Interviewer: The site's most distinctive residue is a lysine, charged but lying on a helix among leucines and isoleucines. The target is a SiaC family regulatory phosphoprotein domain-containing protein from Bacteroidota, possibly just one domain of it, and the binder is a nanobody.

The target sequence: MENINRIEAADCPKINFDKKSKIFRITGNSYPENCETIYEPIKQFIENYNINENKMLNLEFQFNLINSTSIVYIAQIIMKIAELAQKGLQVSIKWIYDLNDEELLDLGKKLSSISNLPFEYVGIEEEK

The starting binder: EVQLVESGGGLVQAGGSLRLSCVASGIDFDSAVLAWYRQPPGNERDWVATIFLTFPRYADSVKGRFTVSRDNAKNTLYLQMNSLEPEDTATYYCWDNENRIWGQGTLVTVSS

Backbone model:
Amino acid sequence: MENINRIEAADCPKINFDKKSKIFRITGNSYPENCETIYEPIKQFIENYNINENKMLNLEFQFNLINSTSIVYIAQIIMKIAELAQKGLQVSIKWIYDLNDEELLDLGKKLSSISNLPFEYVGIEEEK
Amino acid sequence: EVQLVESGGGLVQAGGSLRLSCVASGIDFDSAVLAWYRQPPGNERDWVATIFLTFPRYADSVKGRFTVSRDNAKNTLYLQMNSLEPEDTATYYCWDNENRIWGQGTLVTVSS
């Protein structure tokens, strides 16, 4: 599998895939000037995910701030995951959001609706 | 203040095509999750298609024949129906998933 790990920056999320637990995590802000640099590697990783050798994929999304261009890329990624789930991949999706951010929760619900994938919603109180 | 108004229904022969429209007002149309449902005579409403941004999803019974699309400049949701069959006869409804609001419906009758 290709290395898609990325260190968090002010406008770019941290990205980590743990091969052992099969957990993919995106955490932080996403409003970069070039979303393609961030998200195209992830799209390719999902497109190339070998479901014959890996029977599960667990995803955790924890955004703070996310812009509209990033949302389009996240939707593309989730639709690709849904295609793999239709082919038998066991998928779990955890959507972690600040309890005070109703728009972020709503985004998770919109993505679940269009992909027909169940999300687990985890409300947290953001440390201030 | 949220309002959905369907149009474009009518009588069409089997194998024909029809395009439905749903004009929305009072919603954030560009970011909405919008859907088409249909209610055959004497039956419950069945899901037909959903769209969010540019991403559609279809019921198995209509895949390849129906296309959902949107025109954000006109706040209008479309359903292009091709290769219509008598089983497609129903009242078609537009649905706004977030506001949980239905339109009034538009009747499609497909004759054999």

Numbering runs sequentially along each chain, without an antibody scheme. How do the two meet?

Designer: Every structure and outcome here is a computed prediction, untested by experiment. The lysine is the target's K110, contacted by the binder's S31 and V33 in CDR1, F52 in CDR2 and E98 in CDR3. CDR2 also covers a largely hydrophobic stretch of the target that includes V72, A75, M79, L111 and I114.

Interviewer: Does binding rise after the binder mutation S31N?

Designer: No, it is predicted to fall. The backbone of S31 hydrogen-bonds to the target's K110, but with asparagine there is no reliable pose. Asparagine has the same backbone, so the old contact doesn't explain the loss.

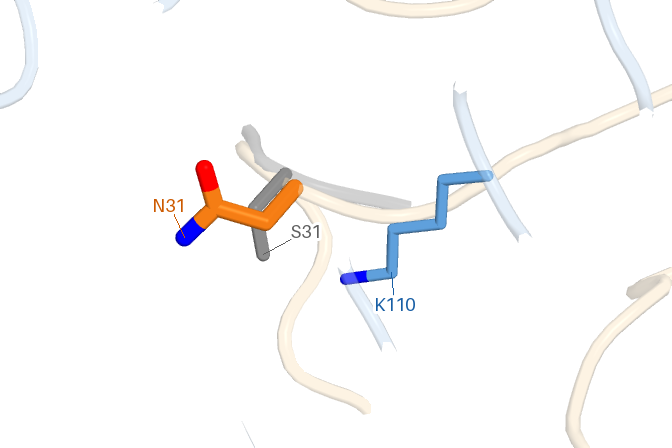
S31N beside the target's K110, with the old side chain gray, the new one orange and target residues blue. The close-ups each come from a single predicted structure, whose polar contacts are dashed; some don't hold up in repeat predictions, and the text doesn't count them.

Interviewer: Is it true that L53F, in CDR2, would leave binding unaffected?

Designer: No, predicted binding drops. L53 rests against the target's V72, while the phenylalanine variant has no dependable placement. The ring may be hard to accommodate in the loop as it stands.

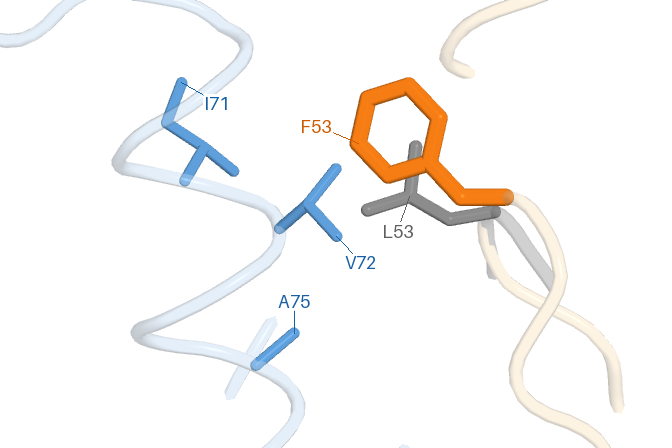
L53F with the target's I71, V72 and A75.

Interviewer: Could P56T, further along CDR2, weaken the interaction?

Designer: Unlikely; it should strengthen it greatly, by the prediction. Both proline and threonine only graze the target's M79 and I114. The gains are elsewhere: the binder's F55 reaches I114, and its E98 forms a salt bridge with K110. I infer that removing proline's backbone constraint lets the loop settle. This becomes the best design so far.

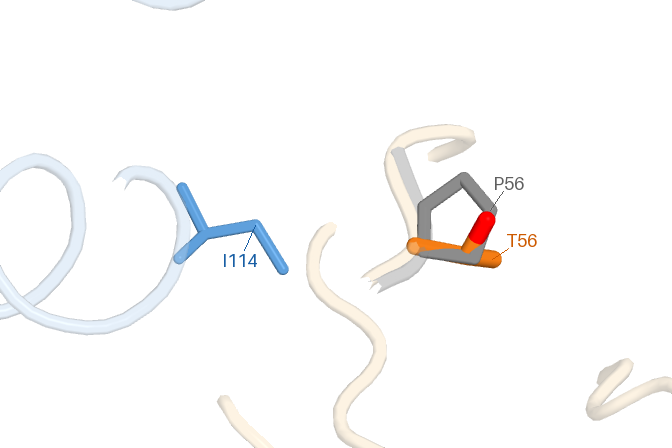
P56T near the target's I114.

Interviewer: With R57L added, also in CDR2, does the binder become less sticky?

Designer: Yes, less sticky in the model. R57 hydrogen-bonds to the backbone of the target's S113 and I114 and lies against N116. Leucine's side chain cannot make those bonds, and the binder adopts another pose, with L57 on the target's T37, E40 and P41.

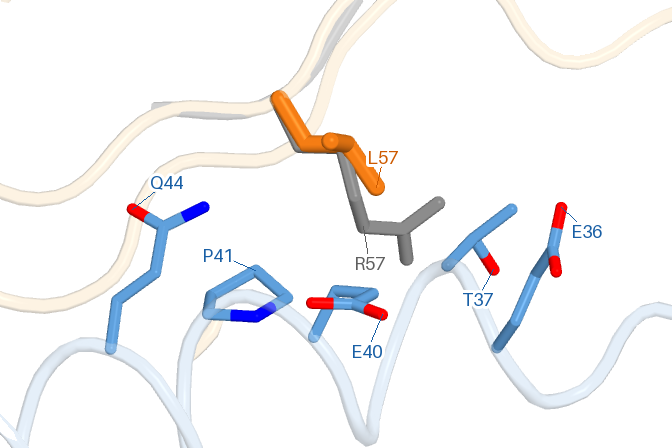
R57L with the target's E36, T37, E40, P41 and Q44, the old binder laid onto the new pose.

Interviewer: Weaker or stronger with R57I instead?

Designer: Much weaker, as predicted. The arginine's hydrogen bonds go and the binder again relocates, putting I57 against the target's E36, E40 and P41. That suggests arginine helps fix where the binder sits.

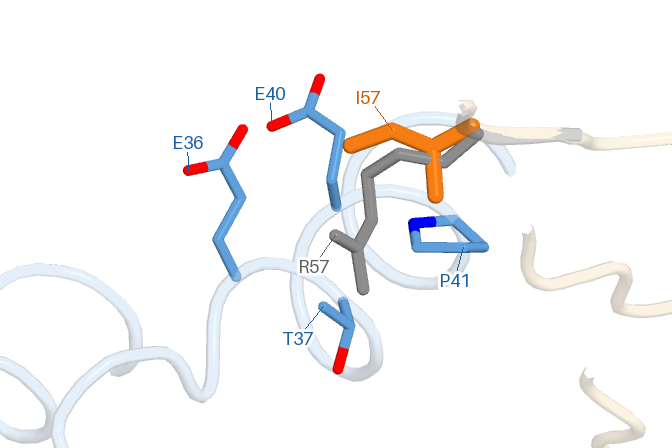
R57I with the target's E36, T37, E40 and P41, the old binder laid onto the new pose.

Interviewer: Does binding rise after F55V, in CDR2?

Designer: Yes, computed binding rises. F55 touches the target's A75, Q76, M79 and I114, and valine keeps all but Q76. Meanwhile, the binder's F52 gains contact with I71, L107 and L111. A smaller hydrophobic side chain may let that nearby ring seat more deeply. The best design so far now carries P56T and F55V.

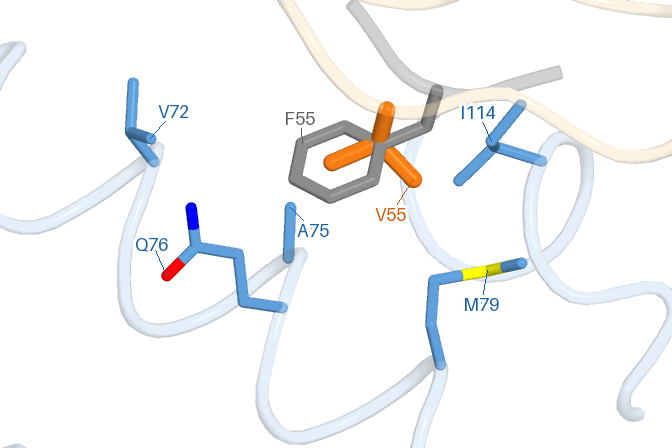
F55V among the target's V72, A75, Q76, M79 and I114.

Interviewer: Would N97L, in CDR3, leave binding unaffected?

Designer: No, it is expected to drop sharply. N97 hydrogen-bonds to the target's S113. Leucine is similar in size but has no polar group, and no trustworthy pose emerges, so that bond probably matters.

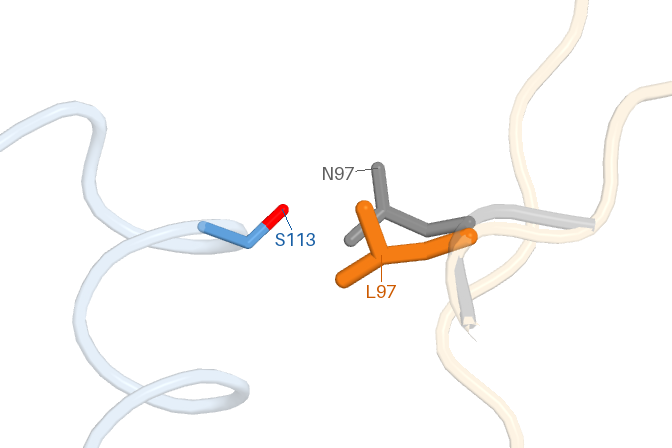
N97L near the target's S113, the variant laid onto the earlier design's pose.

Interviewer: Could R57L weaken the interaction now that V55 is present?

Designer: Yes, it likely weakens it greatly in the model. Here R57 contacts the target's M79, I114, S115 and N116, besides bonding to the backbone of S113 and I114. Leucine touches only A75, and the pose shifts. New contacts appear, including a hydrogen bond from the binder's T54 to the target's S68, but the binder's S31, T50 and F52 lose their hold on K110, I114 and I71, respectively.

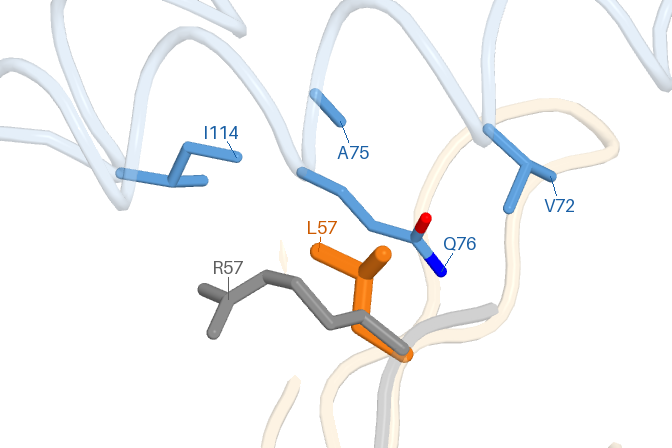
R57L with the target's V72, A75, Q76 and I114, the old binder laid onto the new pose.

Interviewer: Does S31T make the binder less sticky?

Designer: No, it is predicted to be about equally sticky. In the best design so far, S31 bonds to the target's K110 through both backbone and side chain. Threonine retains a hydroxyl and both interactions, and its extra methyl brings no evident benefit. Serine stays.

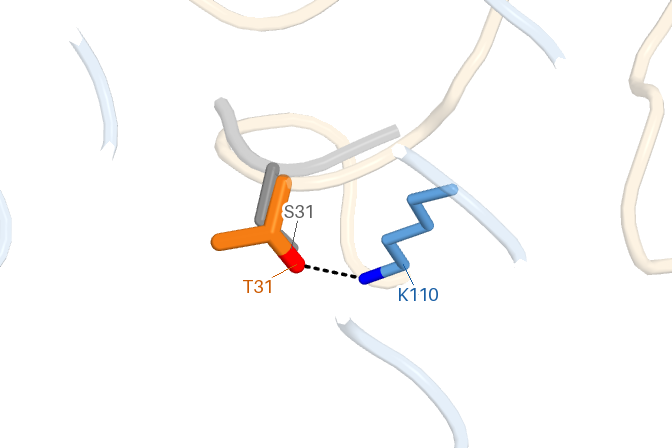
S31T beside the target's K110.

Interviewer: Weaker or stronger with F52V?

Designer: Far weaker, according to the prediction. F52 nestles among the target's I71, L107, K110, L111 and I114. With valine, the binder cannot be placed with confidence. Presumably it is too short to fill the space that the ring occupies.

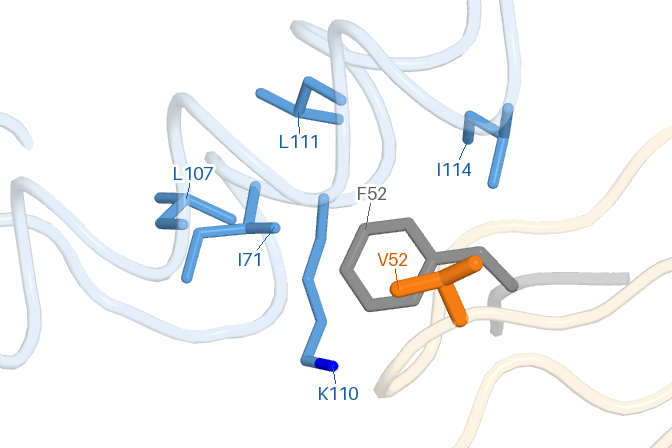
F52V among the target's I71, L107, K110, L111 and I114.

Interviewer: Does binding rise after T50W, in CDR2?

Designer: No, modelled binding falls steeply. T50 touches the target's I114, and tryptophan touches M79 as well. But the binder's F52 loses L111, while its R57 loses the bond to S113 and the packing against I114. The bulky ring seems to gain its contact by displacing more valuable ones.

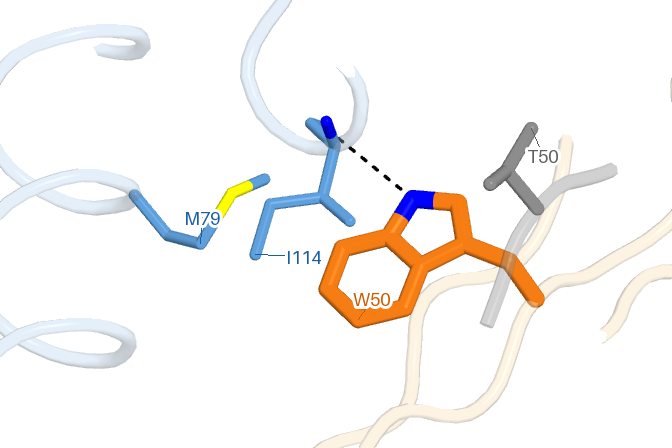
T50W with the target's M79 and I114.

Interviewer: Is it true that S31G would leave binding unaffected?

Designer: Yes, essentially unaffected in the prediction. Glycine gives up the side-chain hydrogen bond to the target's K110 but keeps the backbone one, so the hydroxyl appears dispensable. With nothing gained, the best design so far keeps serine.

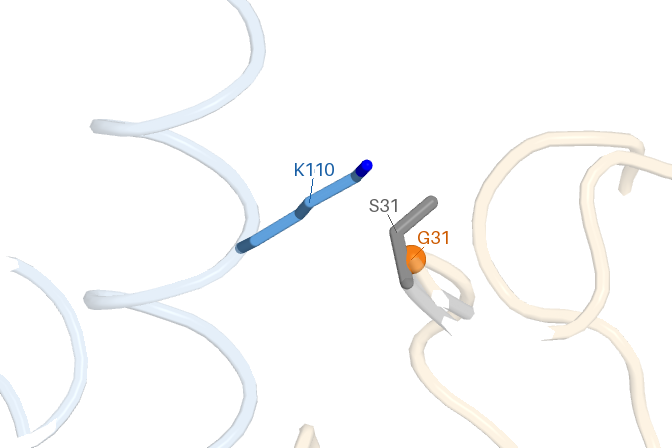
S31G beside the target's K110.

Interviewer: Could L53I weaken the interaction?

Designer: Unlikely; predicted binding stays similar. Leucine and isoleucine both lie against the target's I71 and V72, as suits hydrophobic side chains of equal size. The binder's V55 picks up Q76 without apparent benefit, and leucine is retained.

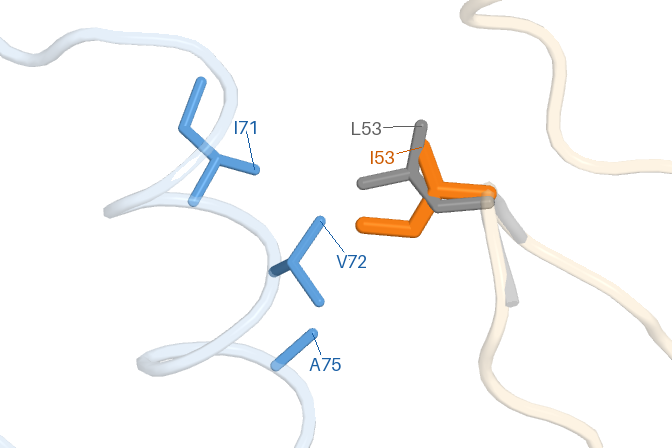
L53I with the target's I71, V72 and A75.

Interviewer: Does the binder become less sticky with F52Y?

Designer: Yes, the model has it less sticky. Tyrosine keeps the target's K110 and I114 but loses I71, L107 and L111, although the binder's V55 gains Q76. The added hydroxyl probably suits those nonpolar neighbours poorly and keeps the ring from settling among them.

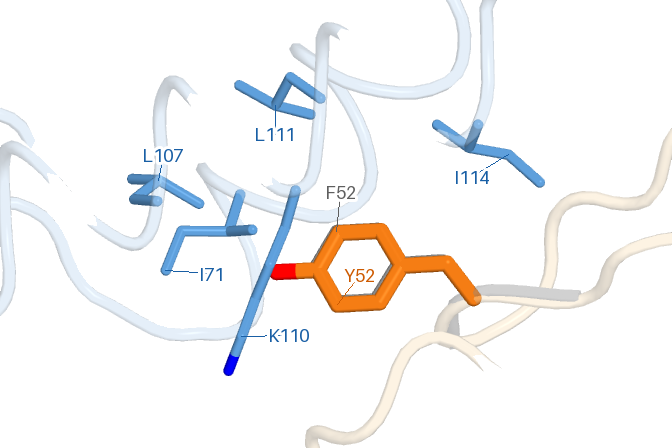
F52Y among the target's I71, L107, K110, L111 and I114.

Interviewer: Weaker or stronger with R57E?

Designer: Much weaker, as computed. Of arginine's contacts, glutamate keeps only the target's M79. It is shorter and cannot donate hydrogen bonds to backbone carbonyls, which likely explains the loss at S113 and I114. The binder's V33 gains I114, but its T50, F52 and V55 lose I114, L111 and M79, respectively.

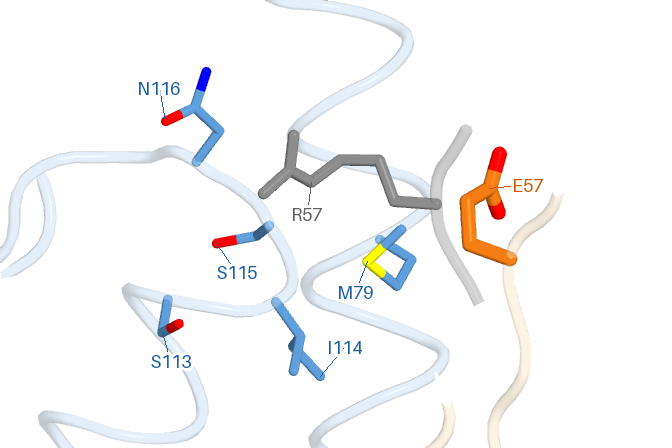
R57E with the target's M79, S113, I114, S115 and N116.

Interviewer: Does binding rise after L53F, now on the design carrying P56T and F55V?

Designer: Yes, it is predicted to rise. Phenylalanine keeps leucine's contacts with the target's I71 and V72 and extends to S68. The same mutation hurt the starting design, so the changed loop may now give the ring room, though we cannot tell whether that takes P56T, F55V or both. This variant becomes the best design so far.

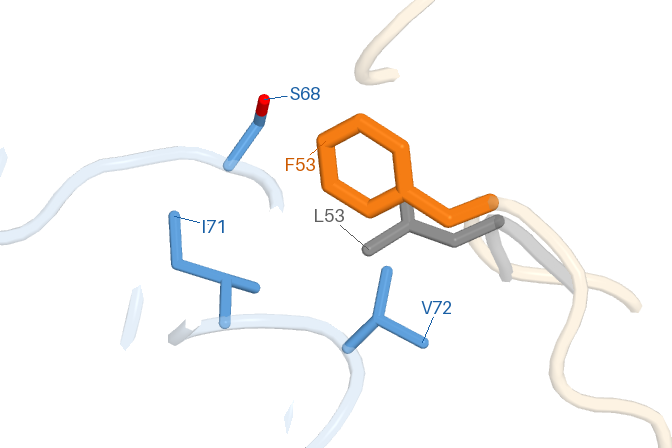
L53F against the target's S68, I71 and V72.

Interviewer: Which design is best overall?

Designer: That one, combining L53F, F55V and P56T. Its interface is modelled with confidence, and its predicted binding is far better than the starting binder's.

Its sequence: EVQLVESGGGLVQAGGSLRLSCVASGIDFDSAVLAWYRQPPGNERDWVATIFFTVTRYADSVKGRFTVSRDNAKNTLYLQMNSLEPEDTATYYCWDNENRIWGQGTLVTVSS

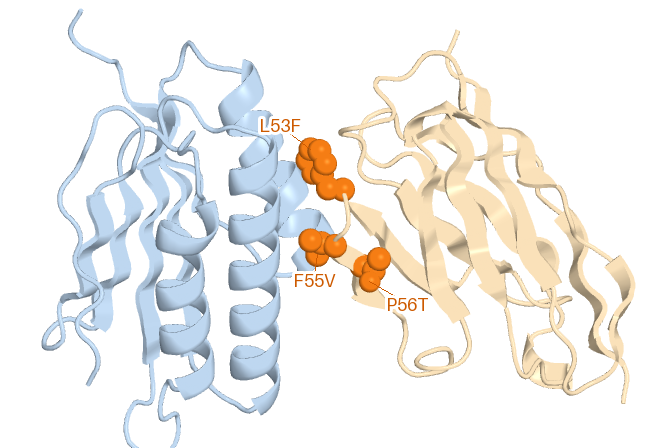
The final complex, with the target pale blue, the binder pale orange and the side chains changed by L53F, F55V and P56T as orange spheres.

Interviewer: What does this target want from a binder?

Designer: The predictions favor a hydrophobic CDR2 centre with hydrogen bonds around it. At binder position 52, they favor phenylalanine against the target's I71, L107, K110, L111 and I114, and neither valine nor tyrosine substitutes. They prefer compact valine at 55 and threonine over proline at 56, and with those in place, phenylalanine at 53 covering the target's S68, I71 and V72.

Around that centre, they favor the binder's R57 bonding to the backbone of the target's S113 and I114, and its N97 bonding to S113. Binder position 31 meets K110 through its backbone and accepts serine, threonine or glycine, though asparagine fared worse in the starting design. They disfavor crowding position 50 with tryptophan, putting leucine at 97, or trading the arginine at 57 for a hydrophobic or acidic side chain.